Designing a nanobody against the F107 fimbrial protein

The target is the F107 fimbrial protein of Enterobacterales: MKRLVFISFVALSMTAGSAMAQQGDVKFFGNVSATTCNLTPQISGTVGDTIQLGTVAPSGTGSEIPFALKASSNVGGCASLSTKTADITWSGQLTEKGFANQGGVANDSYVALKTVNGKTQGQEVKASNSTVSFDASKATTEGFKFTAQLKGGQTPGDFQGAAAYAVTYK

The binder starts as this nanobody, numbered sequentially rather than by an antibody scheme: DVQLQASGGGSVQAGGSLRLSCVASQNFSINASEGWYRQVPGSQRERVALIYRGETFLAGSVEGRFTISRDNAKNSIYLQMNNLKPEDSAVYYCRASYAHEYWGQGTQVTVSS

This is the structural model for those sequences.
Amino acid sequence: MKRLVFISFVALSMTAGSAMAQQGDVKFFGNVSATTCNLTPQISGTVGDTIQLGTVAPSGTGSEIPFALKASSNVGGCASLSTKTADITWSGQLTEKGFANQGGVANDSYVALKTVNGKTQGQEVKASNSTVSFDASKATTEGFKFTAQLKGGQTPGDFQGAAAYAVTYK
Amino acid sequence: DVQLQASGGGSVQAGGSLRLSCVASQNFSINASEGWYRQVPGSQRERVALIYRGETFLAGSVEGRFTISRDNAKNSIYLQMNNLKPEDSAVYYCRASYAHEYWGQGTQVTVSS
């Protein structure tokens, strides 16, 4: 793994010309457990493994960036799981606030990860509660939906994060 | 500084409809997340709807009944609430987040059985 894993993404989208030095960036990617129904991350409806969190002010609150974990188009076993529960277990640099900065300059920033359409609404992923549950039928429809939100600390700078997920169907 | 003005609350019978509006005093970046939250006394605010870069997300409890939309020309977001139930009674807040978080004042929705 290379120390230069973070990539400045917000400036490439060129929003209002204000994508500047106070950008917070994070890369989330995951490993899917070996199952008959595998999930891939989708950002803005397309497959991807990197969420660009945008820019936050010091001690500020960034945008709630939605993404989904959704069955790939060639996963035929997902239909047989439609009556089951999907448990998504997250791992990474988890704290009781969320995912901590793993290598960027913004030392006390973190990412809040919350469910959207889980069995419990708005459940936060934390060290003490890293597993969230969904109706498995959503894997092939809207997907298992989340929001990721960068919370700024006192120090401006980049955020580098990596997170993994595993799915278990019951 | 950005101000959000929410309106459209009121009283309605179960099964009825209401449309909430939220007008921002300035344009937000296309990368802002905007949405609606609601709060019942004694509970935490819960996210009801989110819109981000044209994509919409609804809480499971309102999916199929509520719709969020944005009018870029009016710098406004809306929450269309159909088939209202007594458990939808709450104070509704609009919210926008980009580099900072901004909240509107609440608007009361009361659904009587």

Every structure and binding outcome here is a computed prediction, and nothing has been measured.

Do the binder edits Y52F and S97R together improve binding? No, predicted binding is worse. In the starting design, binder Y52 rests against target I65 and P66, while binder S97 hydrogen-bonds to the backbone of target T61 and G62. Either the lost tyrosine hydroxyl or the bulky arginine could be responsible, but the variant cannot be placed reliably on the target.

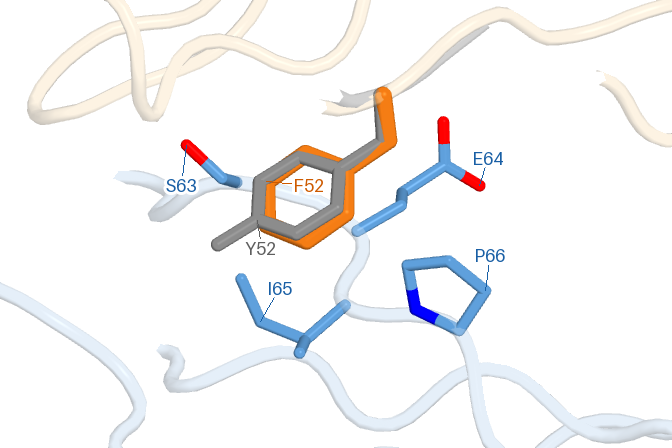
Y52F laid onto the earlier pose near target I65 and P66, with the old side chain gray, the new one orange and target residues blue. Each close-up shows one of several predicted models, with close polar atoms joined by dashes; the text follows the consensus of the predictions, so the two can differ.

F57W: keep or toss? Keep; predicted binding improves, making this the running best. Binder F57 lies against target P66, V116 and K145. Tryptophan retains those neighbours and also reaches target F67, so the larger ring probably covers this mostly nonpolar patch more fully.

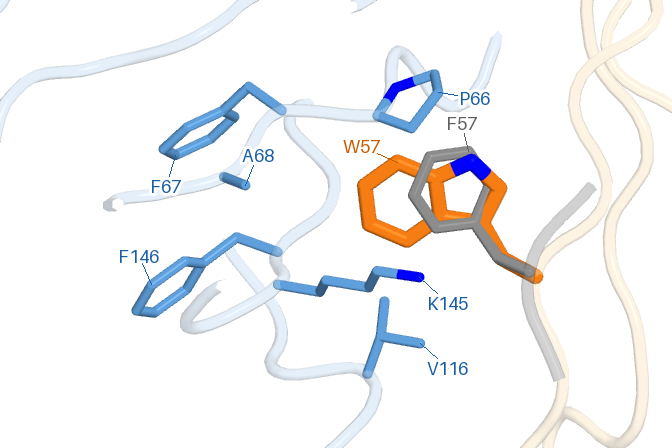
F57W beside target P66, F67, V116 and K145.

Would S33A with Y52D hold the target more firmly than the running best does? No, far less firmly in the prediction, with no dependable pose. Binder S33 touches target S63 and E64 and hydrogen-bonds to the E64 backbone, while binder Y52 now covers target S63, I65 and P66. Alanine removes a hydroxyl and aspartate replaces a ring with a charge, and either could be costly.

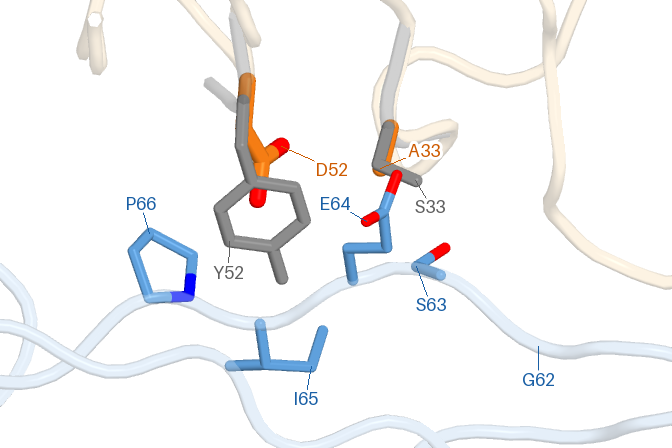
S33A and Y52D laid onto the earlier pose near target S63, E64, I65 and P66.

Is the S97D variant likely to gain or lose affinity? It is predicted to lose a great deal, and its placement is uncertain. A serine hydroxyl can donate a hydrogen bond to backbone such as that of target T61 and G62. Aspartate normally cannot, and its charge is probably unwelcome so close to that loop.

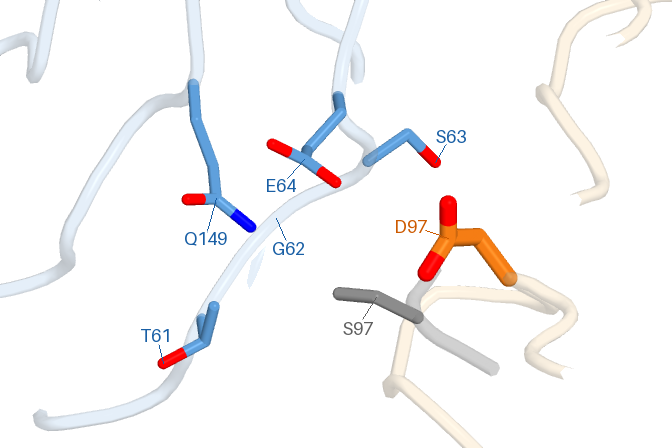
S97D beside target T61, G62, S63 and E64.

Might N31S with Y52T bind more poorly? Yes, much poorer binding is expected, and no convincing complex emerges. Binder N31 bonds to target S63 through its own backbone, which serine could also do. Suspicion therefore falls on losing the ring of binder Y52, although this pair cannot prove it.

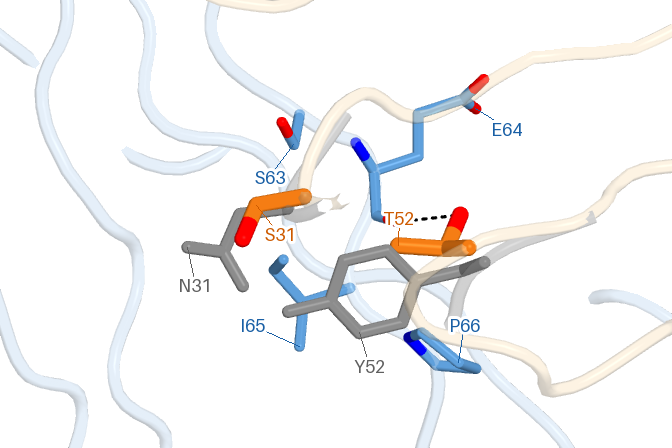
N31S and Y52T near target S63, I65 and P66.

Does H100Y make the nanobody bind better? No, predicted binding stays about the same, so histidine remains. Both rings lean on target A57, and the larger one finds no new partner.

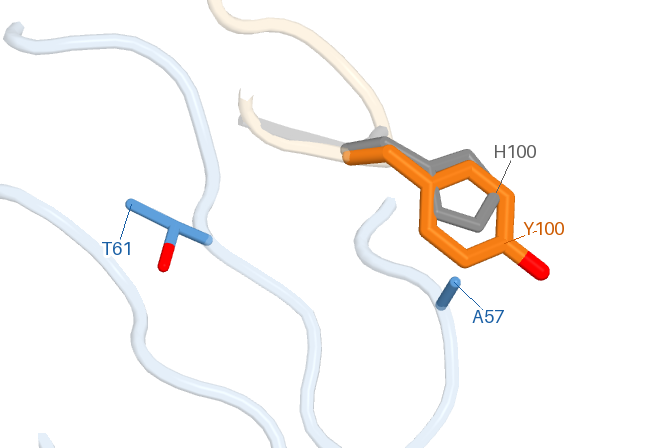
H100Y beside target A57 and T61.

Should we keep or toss Y52K with S97T? Toss; predicted binding worsens sharply, and the pose is unresolved. Lysine would put a flexible, charged chain where tyrosine covers target I65 and P66. Threonine keeps a hydroxyl but adds a methyl that might crowd target T61 and G62. The two effects cannot be separated here.

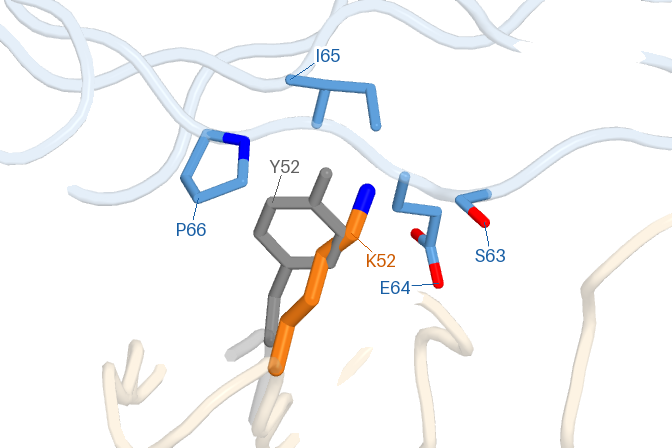
Y52K laid onto the earlier pose near target S63, I65 and P66.

What do you think: does A99R leave the target more firmly bound? Yes, more firmly as modelled, and it joins W57 in the running best. Binder A99 touches target V56 and makes a backbone-to-backbone hydrogen bond with target A57. Arginine preserves these, reaches target T55 and adds a backbone bond with target T61. Since no salt bridge appears, the benefit may come from a better seated binder loop.

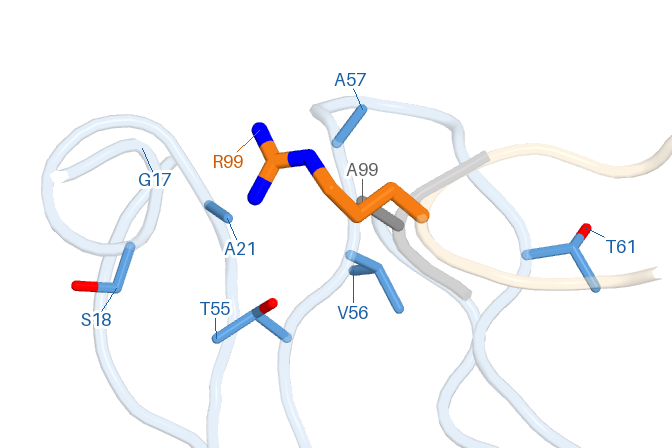
A99R near target T55, V56, A57 and T61.

Would you expect Y52M to gain or lose affinity? The computed loss is large, and the binder has no trustworthy placement. This time the edit at binder Y52 stands alone. Methionine is nonpolar but flexible, which suggests that the surface of target S63, I65 and P66 needs something more specific, perhaps a flat ring.

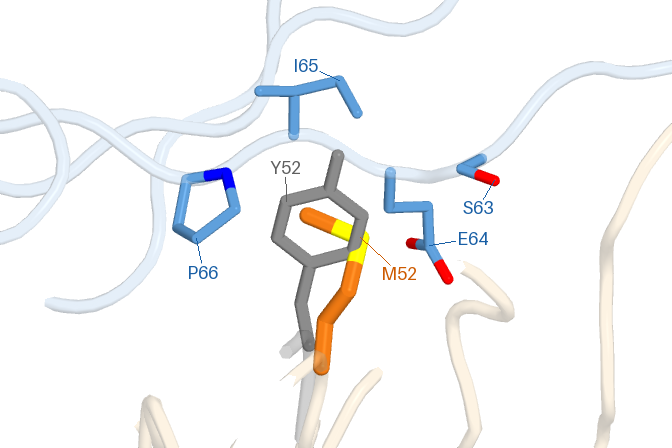
Y52M laid onto the earlier pose near target S63, I65 and P66.

Could L58Y weaken binding? No, predicted binding is similar, and leucine stays. Either side chain only grazes target V116, so there seems to be little to gain or lose.

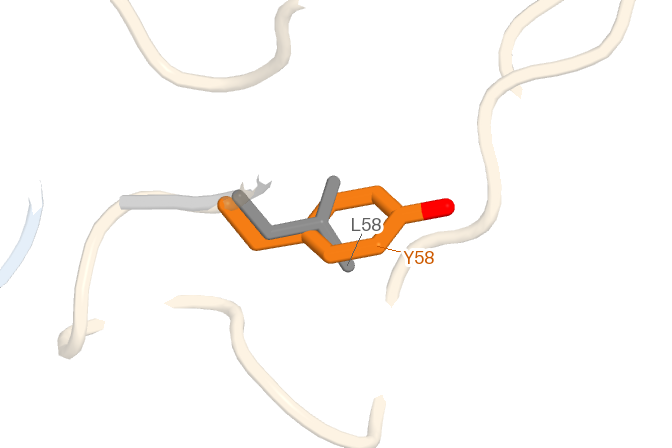
L58Y, with no target residue near enough to be drawn.

Do N31D and W57M together improve binding? Yes, predicted binding goes up, and both enter the running best. Binder D31 keeps the backbone bond to target S63, and binder M57 meets target P66, F67, V116 and K145 just as tryptophan does. Elsewhere, binder E55 comes to rest on target P66. Methionine may adapt better to the patch, but the contacts at the edited positions do not explain the gain, and neither edit can take sole credit.

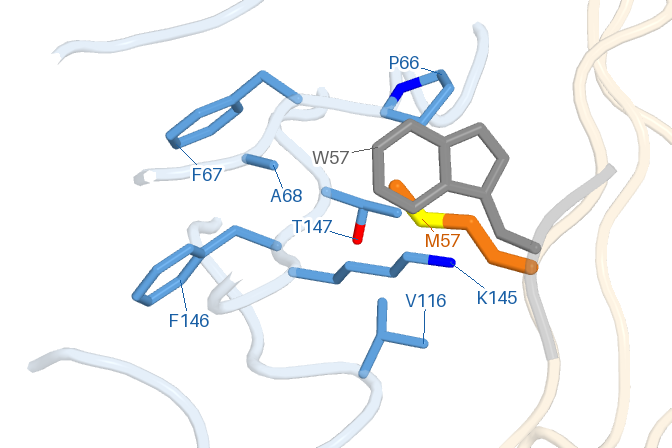
W57M beside target P66, F67, V116 and K145.

Is R99W one to keep or toss? Toss; modelled binding worsens. In the running best, binder R99 touches target V56 and pairs its backbone with target A57 and T61. Tryptophan spreads across target T55, V56 and A57, but the T61 bond disappears, and binder M57 loses touch with target F67. The extra packing apparently fails to repay those losses.

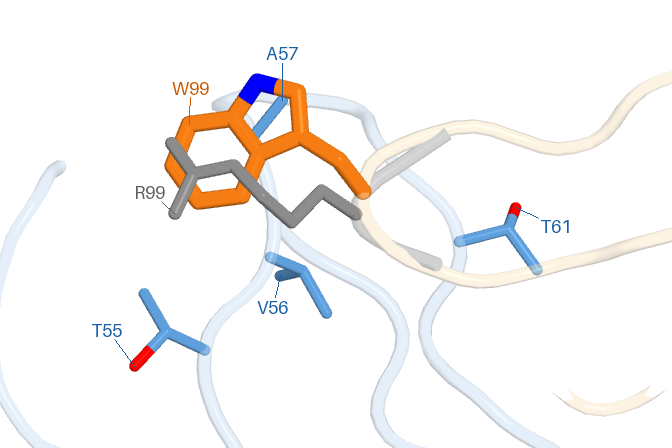
R99W beside target T55, V56, A57 and T61.

With binder R99 now next door, does H100Y give a firmer hold? No, the predicted hold is about as firm as before, and the edit is left out. Tyrosine again simply takes over histidine's contact with target A57.

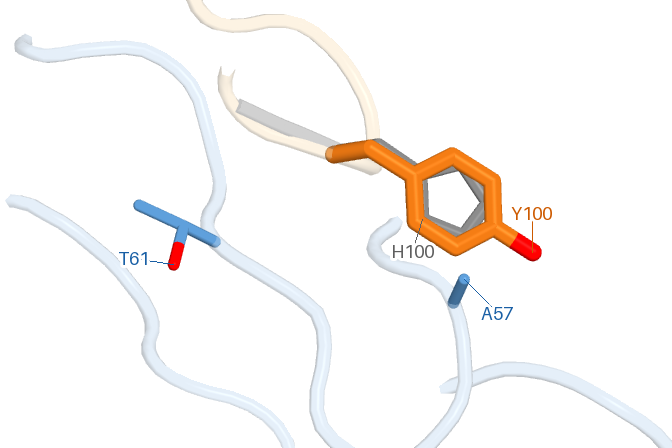
H100Y near target A57 and T61.

Is Y52D on its own likely to gain or lose affinity? It is predicted to lose heavily, with no credible pose, even though binder S33 is intact. A short, charged side chain is probably a poor cover for nonpolar target I65 and P66, since it would shed water and get little in return.

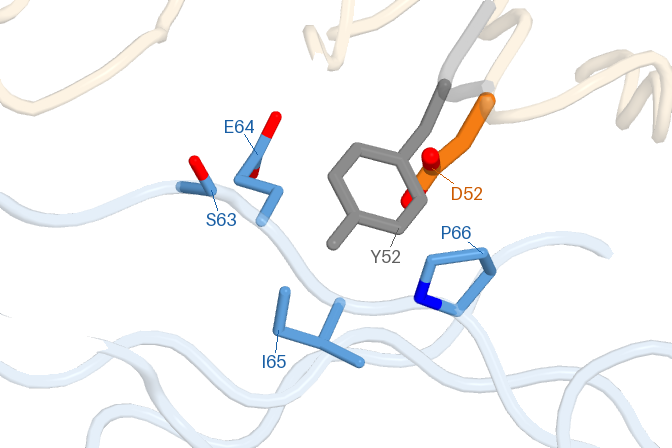
Y52D beside target S63, E64, I65 and P66.

Might L50R with T56Y bind less well? Yes, far poorer binding is expected. Binder L50 sits against target E64, and binder T56 just brushes target K145. An arginine near glutamate sounds attractive, but E64 already forms salt bridges with binder R47 and R95, so another may bring crowding and repulsion. The bulkier tyrosine could also interfere, and without a reliable pose the cause stays open.

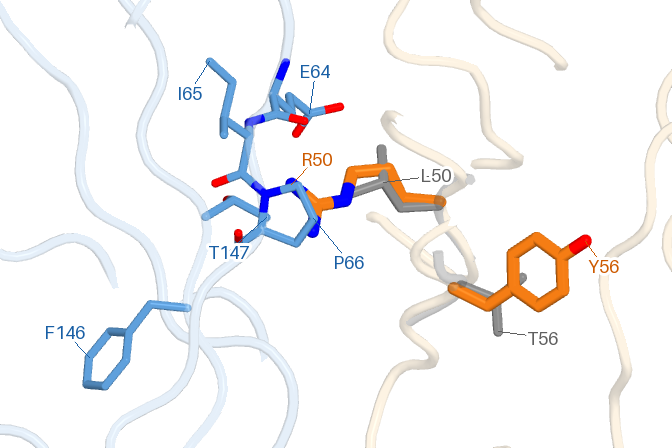
L50R and T56Y laid onto the earlier pose near target E64, P66 and T147.

Does A32T with R99F make a better binder? No, predicted binding is far worse. Binder position 32 hardly reaches target S63 with either residue. Phenylalanine, like tryptophan, lies across target T55, V56 and A57 and gives up the backbone bond to target T61, although binder E101 gains a hydrogen bond to T61. The lost bond may contribute, but these contacts do not explain so large a drop, and A32T may share the blame.

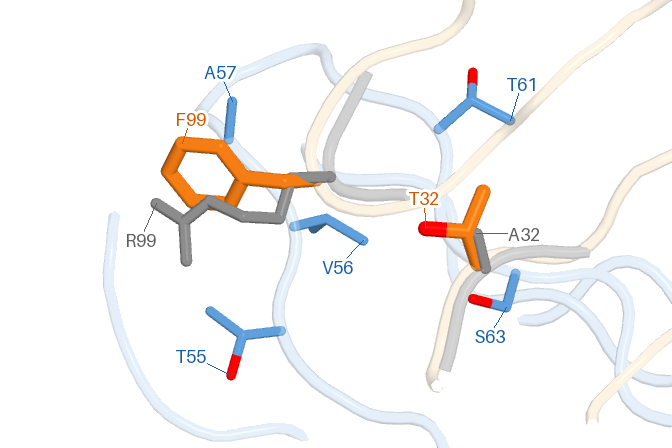
A32T and R99F near target T55, V56, A57, T61 and S63.

The best design overall carries N31D, F57M and A99R relative to the start. It is predicted to bind far better than the starting nanobody, with moderate confidence in the modelled interface.

Its sequence is: DVQLQASGGGSVQAGGSLRLSCVASQNFSIDASEGWYRQVPGSQRERVALIYRGETMLAGSVEGRFTISRDNAKNSIYLQMNNLKPEDSAVYYCRASYRHEYWGQGTQVTVSS

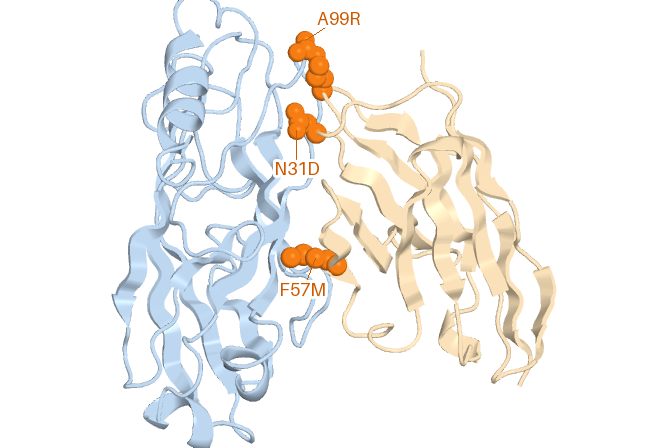
The whole final complex, with the target pale blue, the binder pale orange and the side chains that differ from the start as orange spheres.

So what does this target want from a binder? The predictions favor tyrosine at binder position 52, against target I65 and P66, and a small serine at binder position 97, bonded to the backbone of target T61 and G62. Every variant that alters either fares worse. The models also surround target E64 with binder S33, Y37, R47, L50 and R95, though none of these is tested alone.

At binder position 57, the predictions favor a nonpolar side chain that reaches target F67 as well as P66 and V116: tryptophan, or better still methionine accompanied by D31. At binder position 99 they favor arginine, with backbone bonds to target A57 and T61. Tyrosine at binder position 58 or 100 makes little difference. They argue against aspartate at 52 or 97, methionine at 52, tryptophan at 99, and the pairs A32T with R99F and L50R with T56Y.